Designing an antibody Fv against a bacterial GIY-YIG nuclease family protein

Our target is a bacterial GIY-YIG nuclease family protein: MRRHRYFVYILSNKYDTTLYIGFTNDLRRRLTEHREKLSEFSSKYRLTKLVYFEEHQYVLNARQRERTLKHWNREWKDKLVSDVNPDWRDLSDQIPLD

Our starting Fv, numbered sequentially along each chain, is: VH: QVQLVQSGAEVKKPGSSVKVSCKASGYIFITDHVSWVRQAPGQGLEWMGRIYFGLGTPNYAQKFQGRVTITADKSTSTAYMELSSLRSEDTAVYYCARASHDEGSYQTLQYWGQGTTVTVSS VL: QSVLTQPPSASGTPGQRVTISCSGSSSKVAGLSINWYQQLPGTAPKLLIYDNNKRPRGVPDRFSGSKSGTSASLAISGLQSEDEADYYCAAYDLFDSVYVFGGGIKLTVL

In silico complex, binder last:
Amino acid sequence: MRRHRYFVYILSNKYDTTLYIGFTNDLRRRLTEHREKLSEFSSKYRLTKLVYFEEHQYVLNARQRERTLKHWNREWKDKLVSDVNPDWRDLSDQIPLD
Amino acid sequence: QVQLVQSGAEVKKPGSSVKVSCKASGYIFITDHVSWVRQAPGQGLEWMGRIYFGLGTPNYAQKFQGRVTITADKSTSTAYMELSSLRSEDTAVYYCARASHDEGSYQTLQYWGQGTTVTVSS
Amino acid sequence: QSVLTQPPSASGTPGQRVTISCSGSSSKVAGLSINWYQQLPGTAPKLLIYDNNKRPRGVPDRFSGSKSGTSASLAISGLQSEDEADYYCAAYDLFDSVYVFGGGIKLTVL
């Protein structure tokens, strides 16, 4: 049976001062797009570090989660990231392969 | 799809330690966590703590801080819970549990192990 | 830090609707997602409701969840004898990084 995958994710810049929250059905491709699109910008402001992601099976649940996270204040977003990824490292190498 | 298989029952003396294992089958994401939940006879569910398989430092409920150690070995897909300085009131069934990625149920405990009975008696 | 409180017991008769409550002691609970677990005697808990009102696959639609402020409810319509079990509300407290269970409620089907 085919499995549907949707991801809600958070990118940060190098200094973790700016966050981007997104939604995708192909996290590897979307991350590549973020990195290629920003080749013309200063690396200081590039939102290319994947600091958080979560998987959803249903598109409506993922869309609702993305909207909820976007409305959170920065403190709540920081707590969510730190809870899973206390060192705020790039999680690109942890994206599911399947 | 996901199964959690725990180590067998244990009988322990007061003052000793117990270490329970929980082997997960199926795919494991780095954002997956294993929680440990216990239930004393006739009592409710008590969350003890959790650990993420990949990256996280374990988090413990305040009641167990200082007595519980939760670890994980990603290479064997196995989590461990060790409880020290055992007392008779630590007699309980100890469960491991984790979230379901099939449902996208973040911050839930969808898959549960069969439970490990730990009896603390002299 | 949050605490979830449930009454110790409830009862109902087959075919009727019963509502099981869960109260948060802190205003922070209003921002948390409430999950519900069913535990049949001698078995591990089973997730019934997550994210306040969502049902996992395989859970009958006669189970429904709701939340208002710091209070949450599990409703069971068309009550059946197999619904006799312990029911727990729970939440992940992101601020303290801890998972909290309510004390549980024993539902008796008369």

All the structures and binding effects here come from computation, and none has been measured.

We begin with VL Y92F/L94G, and the predicted verdict is a setback. In the starting design, VL Tyr92 hydrogen-bonds to target Asp83, while VL Leu94 nestles against target Trp72, Lys79, Leu80 and Asp83. The replacements remove a hydroxyl and a whole hydrophobic side chain. Either loss could matter, but this design cannot be placed reliably on the target, so its contacts are unknown. The start remains the current lead.

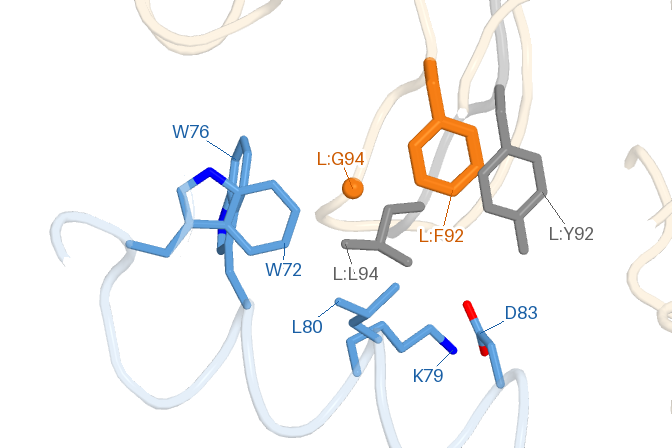
VL Y92F/L94G beside target Trp72, Trp76, Lys79, Leu80 and Asp83, with old side chains gray, new ones orange and target residues blue. The close-ups each come from a single predicted structure, whose polar contacts are dashed; some don't hold up in repeat predictions, and the text doesn't count them.

Relative to the current lead, VL R57H leaves the predicted association about the same. The arginine only grazes target Gln57 and Tyr58, and the histidine still brushes Tyr58, though VL Lys54 slips away from target Asn61. So light a contact probably contributes little in this pose. We keep the arginine.

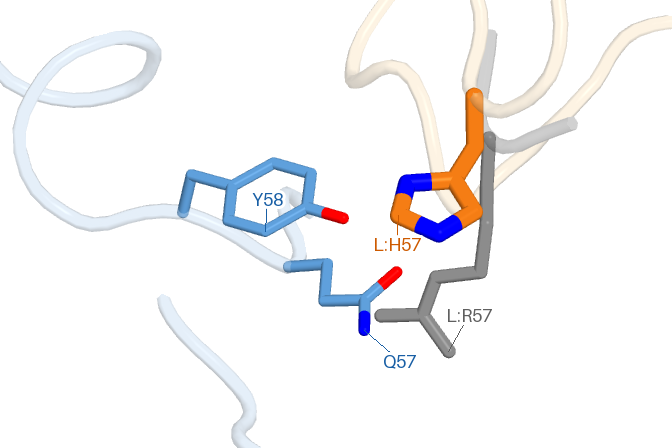
VL R57H beside target Gln57 and Tyr58.

For predicted binding, VH G54L is strongly beneficial. The glycine, in CDR-H2, has no lasting contact, whereas leucine rests against target Gln94. VH Leu55 joins it there, VH Thr31 meets target Glu54, and VH Tyr106 reaches target Arg65. Some contacts go, including the salt bridge from VH Asp102 to target Arg3. The added side chain plausibly fills unused space and helps the interface resettle. This design becomes the current lead.

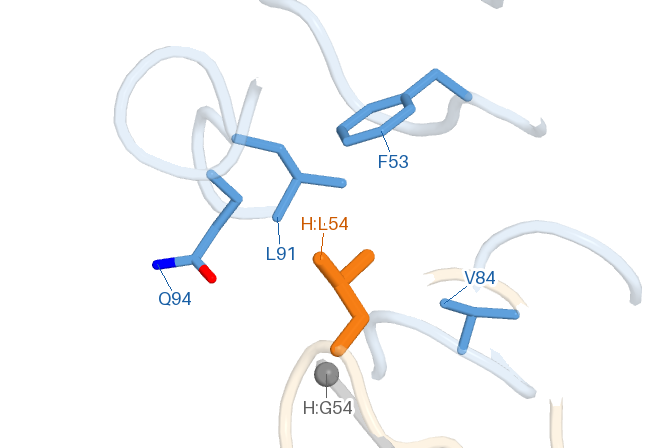
VH G54L, with the old binder laid onto the new pose, near target Phe53, Val84, Leu91 and Gln94.

VH Y27Q/T57W appears highly detrimental to modelled binding. In the current lead, VH Tyr27 hydrogen-bonds to target Arg5, and VH Thr57 bonds to the backbone of target Val84 while lying against Pro86. Glutamine lacks the tyrosine's ring, and tryptophan puts bulk where a small hydroxyl was. No trustworthy pose emerges, so we cannot say which matters more. Neither is kept.

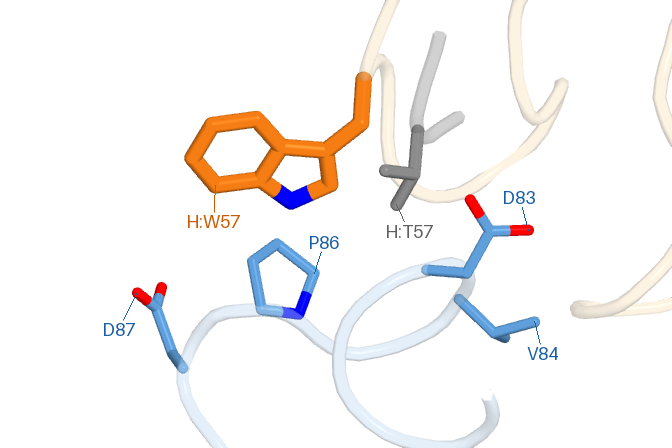
VH T57W beside target Asp83, Val84, Pro86 and Asp87.

With VL S97T, the modelled complex seems more loosely bound. The serine, in CDR-L3, hydrogen-bonds to both target Lys79 and Asp83, while threonine keeps only the bond to Lys79. Both side chains carry a hydroxyl, so the extra methyl may turn it away from Asp83. Serine stays.

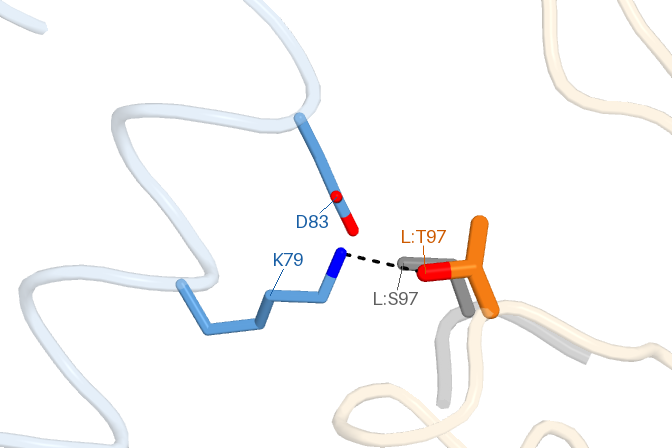
VL S97T beside target Lys79 and Asp83.

For VH T57W with VL R57E, the prediction amounts to a setback. The tryptophan still lies against target Pro86 but gives up the hydrogen bond to the Val84 backbone. VL Arg57, which in the current lead hydrogen-bonds to target Tyr58, becomes a glutamate with no persistent contact. Either missing bond could contribute, and we carry neither replacement forward.

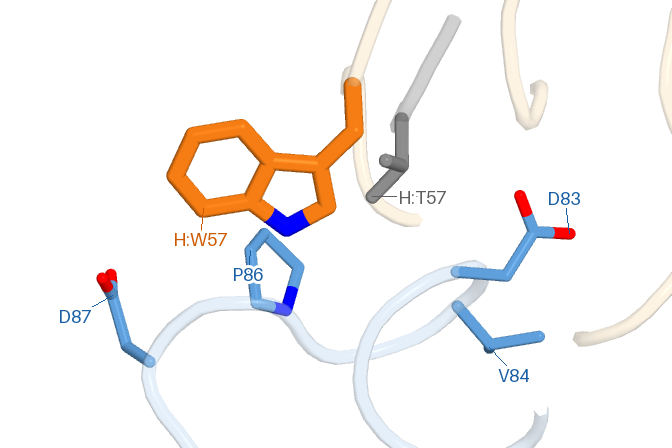
VH T57W near target Asp83, Val84, Pro86 and Asp87.

Compared with the current lead, VH T31F weakens the predicted association. This CDR-H1 threonine sits against target Phe53 and Glu54 and hydrogen-bonds to the backbone of Glu55, all on one strand. Phenylalanine touches target Phe53 and Val84, but its ring cannot make that bond. The pose shifts, and VH Tyr52 loses its packing against target Asp83. A small polar side chain seems to suit this strand, so threonine remains.

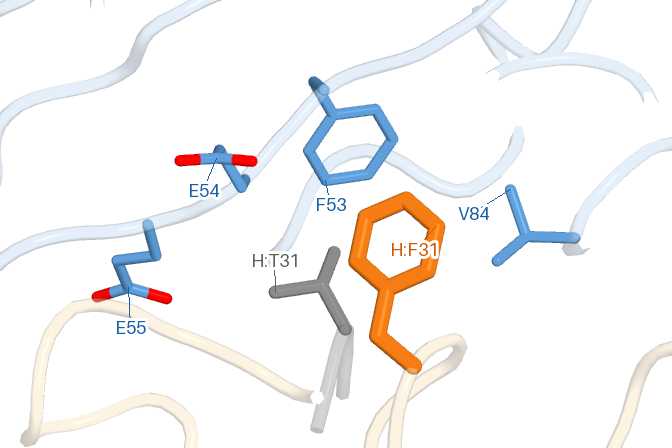
VH T31F beside target Phe53, Glu54, Glu55 and Val84.

For computed binding, VH T57E/D102N is strongly detrimental. At VH position 57, glutamate loses the bond to the target's Val84 backbone and only skims Pro86. In CDR-H3, VH Asp102 contacts target Gln57, Tyr58 and Asn61, whereas asparagine is left with a bond between its own backbone and that of Gln57. Both loops seem to lose grip, and the new negative charge may sit poorly near target Asp83 and Asp87. The current lead stands.

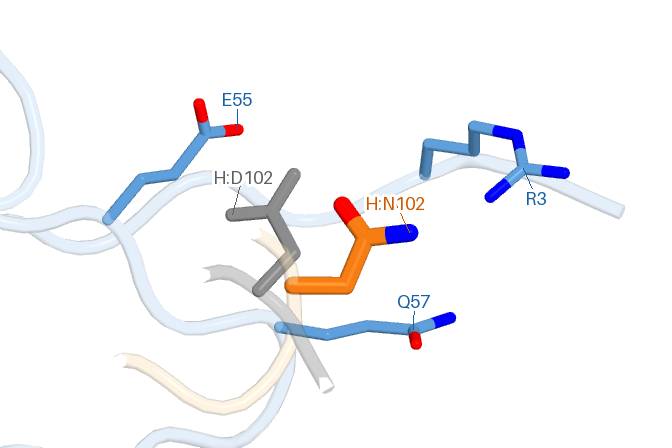
VH D102N, with the old binder laid onto the new pose, near target Arg3, Glu55 and Gln57.

VL F95G appears to harm predicted binding. The phenylalanine in CDR-L3 leans against Glu75 on a target helix, while glycine makes only glancing contact with target Lys79. Farther off, VH Leu55 loses target Leu91 and Gln94. Removing the ring probably costs buried surface and may loosen the loop. We keep phenylalanine.

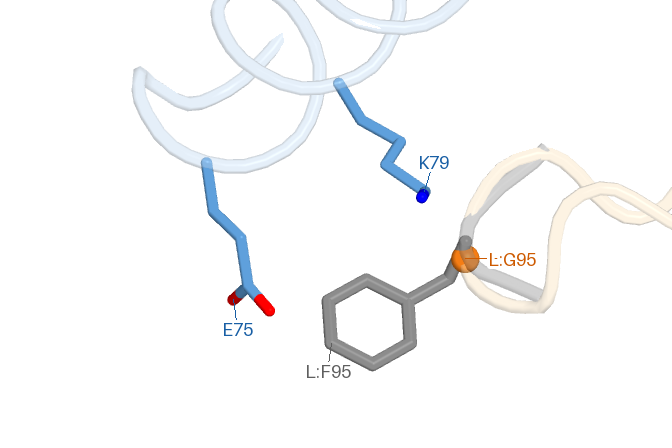
VL F95G beside target Glu75 and Lys79.

With VH N59Y and VL F95N, the predicted complex seems less tightly held. VH Asn59 scarcely reaches target Asp83, whereas tyrosine presses against it and hydrogen-bonds to the backbones of target Ser82 and Asp83. However, VL Asn95 loses the ring's contact with target Glu75, and VH Thr57 loses its bond to target Val84. The losses apparently outweigh the gains, although we never see the tyrosine alone. Both replacements are dropped.

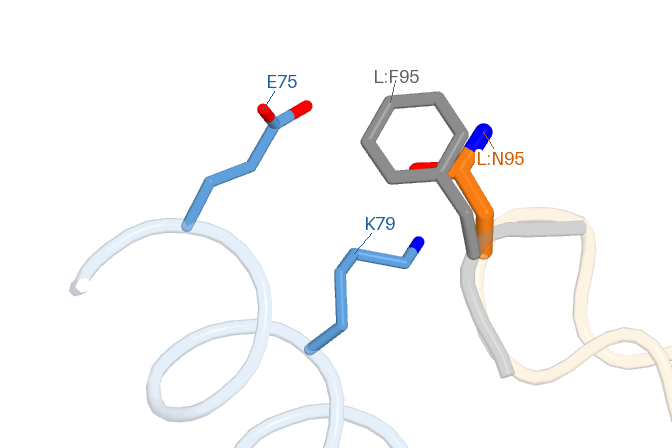
VL F95N beside target Glu75 and Lys79.

The computed verdict on VH T31R/D102L is a large setback. In the current lead, the side chains of VH Thr31 and VH Asp102 hydrogen-bond to the target backbone at Glu55 and Gln57, respectively. Arginine is probably too long to reproduce the first bond, and leucine cannot make the second. This is chemical inference, since the design yields no dependable pose. It is set aside.

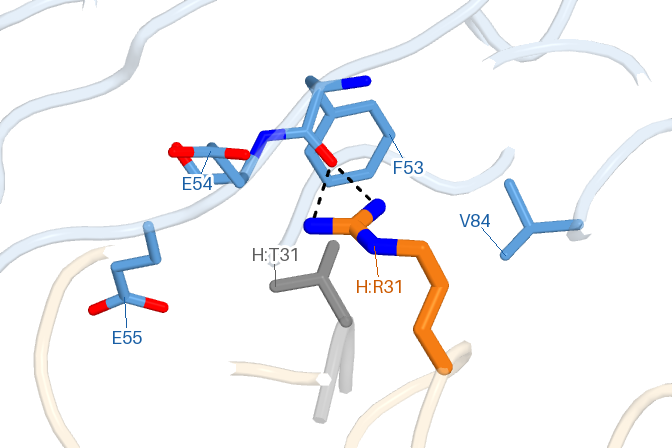
VH T31R beside target Phe53, Glu54, Glu55 and Val84.

Relative to the current lead, VH I30N/F53L strengthens the predicted association. VH Ile30 touches target Phe53, but the asparagine has no stable contact, and neither does VH position 53 before or after. Elsewhere, VH Arg50 gains a hydrogen bond to the backbone of target Asp83, and VH Tyr106 also bonds to that residue, while VH Thr57 lets go of target Val84 and Pro86. The replaced residues' own contacts do not explain the gain, which may come from the loops resettling. This design becomes the current lead.

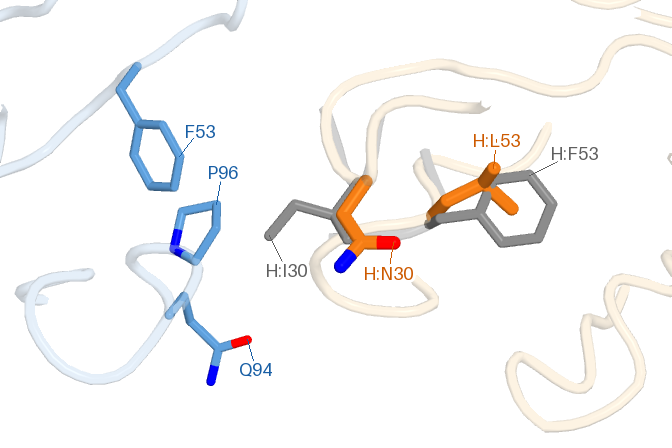
VH I30N/F53L near target Phe53, Gln94 and Pro96.

For binding to the target, VH H101R with VL K54T is expected to be detrimental. Like the histidine, VH Arg101 lies against target Glu54 and His56. It adds a salt bridge to Glu54, but also brings its positive charge close to target Arg65. Meanwhile, VL Thr54 loses the lysine's hydrogen bond to target Gln64. Repulsion, the lost bond or both may outweigh the salt bridge, and we keep neither change.

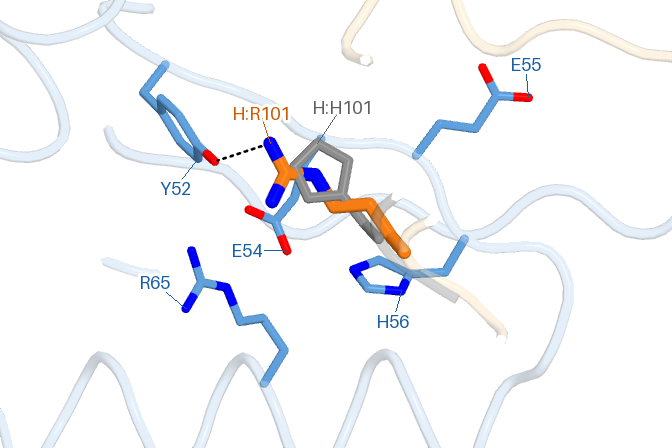
VH H101R beside target Tyr52, Glu54, Glu55, His56 and Arg65.

VH T31N with VL L32V appears detrimental to computed binding. The asparagine hydrogen-bonds to the backbone of target Phe53 instead of Glu55 and no longer touches Glu54. Nearby, VH Phe29 comes away from target His56 and Gln57. VL position 32 has no regular contact in either form, so the altered bonding along the strand is the likelier cause, though it is not isolated. The current lead is unchanged.

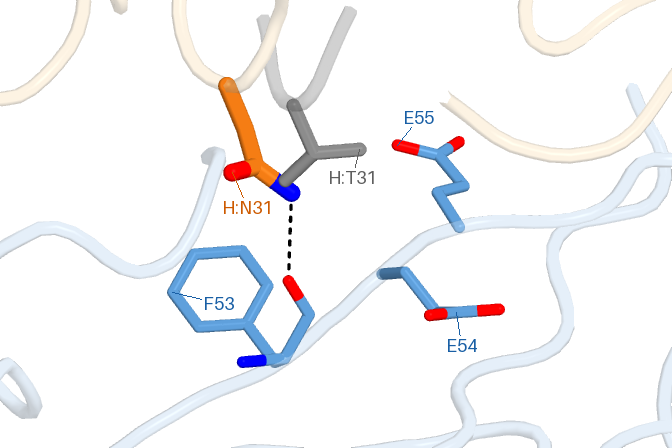
VH T31N beside target Phe53, Glu54 and Glu55.

With VH E103L and VL A30R, the modelled complex seems more tightly bound. VH position 103 just brushes target Asn61 before and after, and VL position 30 has no sustained contact either way. Elsewhere, VH Phe29 reaches target Arg5 and the backbones of VH Asn30 and VH Thr31 bond to target Glu55, while VH Asp102 loses target His56 and Gln57. Direct contacts do not explain the gain, but both replacements shift the binder's charge toward positive, which might suit the site's acidic residues. Both are carried forward.

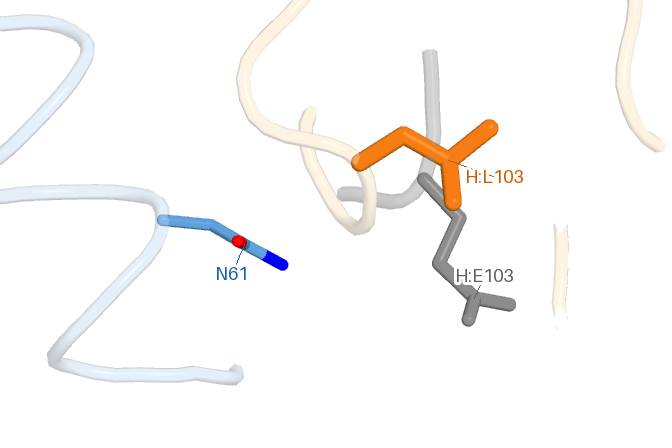
VH E103L beside target Asn61.

That gives us the best design overall, carrying VH I30N/F53L/G54L/E103L and VL A30R. Its interface is modelled with confidence, and it is predicted to bind far better than the start.

Its sequence is: VH: QVQLVQSGAEVKKPGSSVKVSCKASGYIFNTDHVSWVRQAPGQGLEWMGRIYLLLGTPNYAQKFQGRVTITADKSTSTAYMELSSLRSEDTAVYYCARASHDLGSYQTLQYWGQGTTVTVSS VL: QSVLTQPPSASGTPGQRVTISCSGSSSKVRGLSINWYQQLPGTAPKLLIYDNNKRPRGVPDRFSGSKSGTSASLAISGLQSEDEADYYCAAYDLFDSVYVFGGGIKLTVL

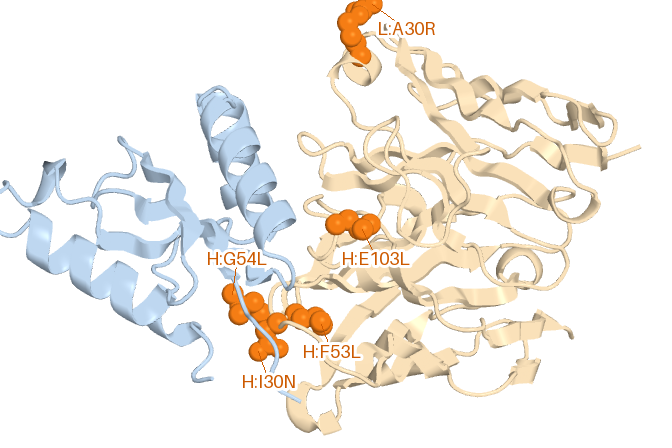
The whole final complex, with the target pale blue, the binder pale orange and side chains that differ from the start as orange spheres.

So what does this target want from a binder? Along the target strand from Phe53 to His56, the predictions favor a small hydroxyl-bearing residue, VH Thr31, flanked by the rings of VH Phe29 and VH His101, with VH Asp102 reaching target Tyr58 and Asn61. Around target Asp83, they favor a positive charge from VH Arg50 and hydroxyls from VH Tyr106, VL Tyr92 and VL Ser97. They also favor hydrophobic side chains in two places: VL Leu94 and VL Phe95 against the target helix around Trp76 and Lys79, and VH Leu54 and VH Leu55 against target Phe53, Leu91 and Gln94. VH Leu54 is the only gain traced to a single replacement.

The predictions argue against phenylalanine at VH position 31, glycine at VL position 95 and even an extra methyl at VL position 97. Less certainly, because the replacements come in pairs, they disfavor longer side chains at VH positions 31 and 57, replacing VH Asp102, trimming VL Tyr92 and VL Leu94, and placing a positive charge beside target Arg65.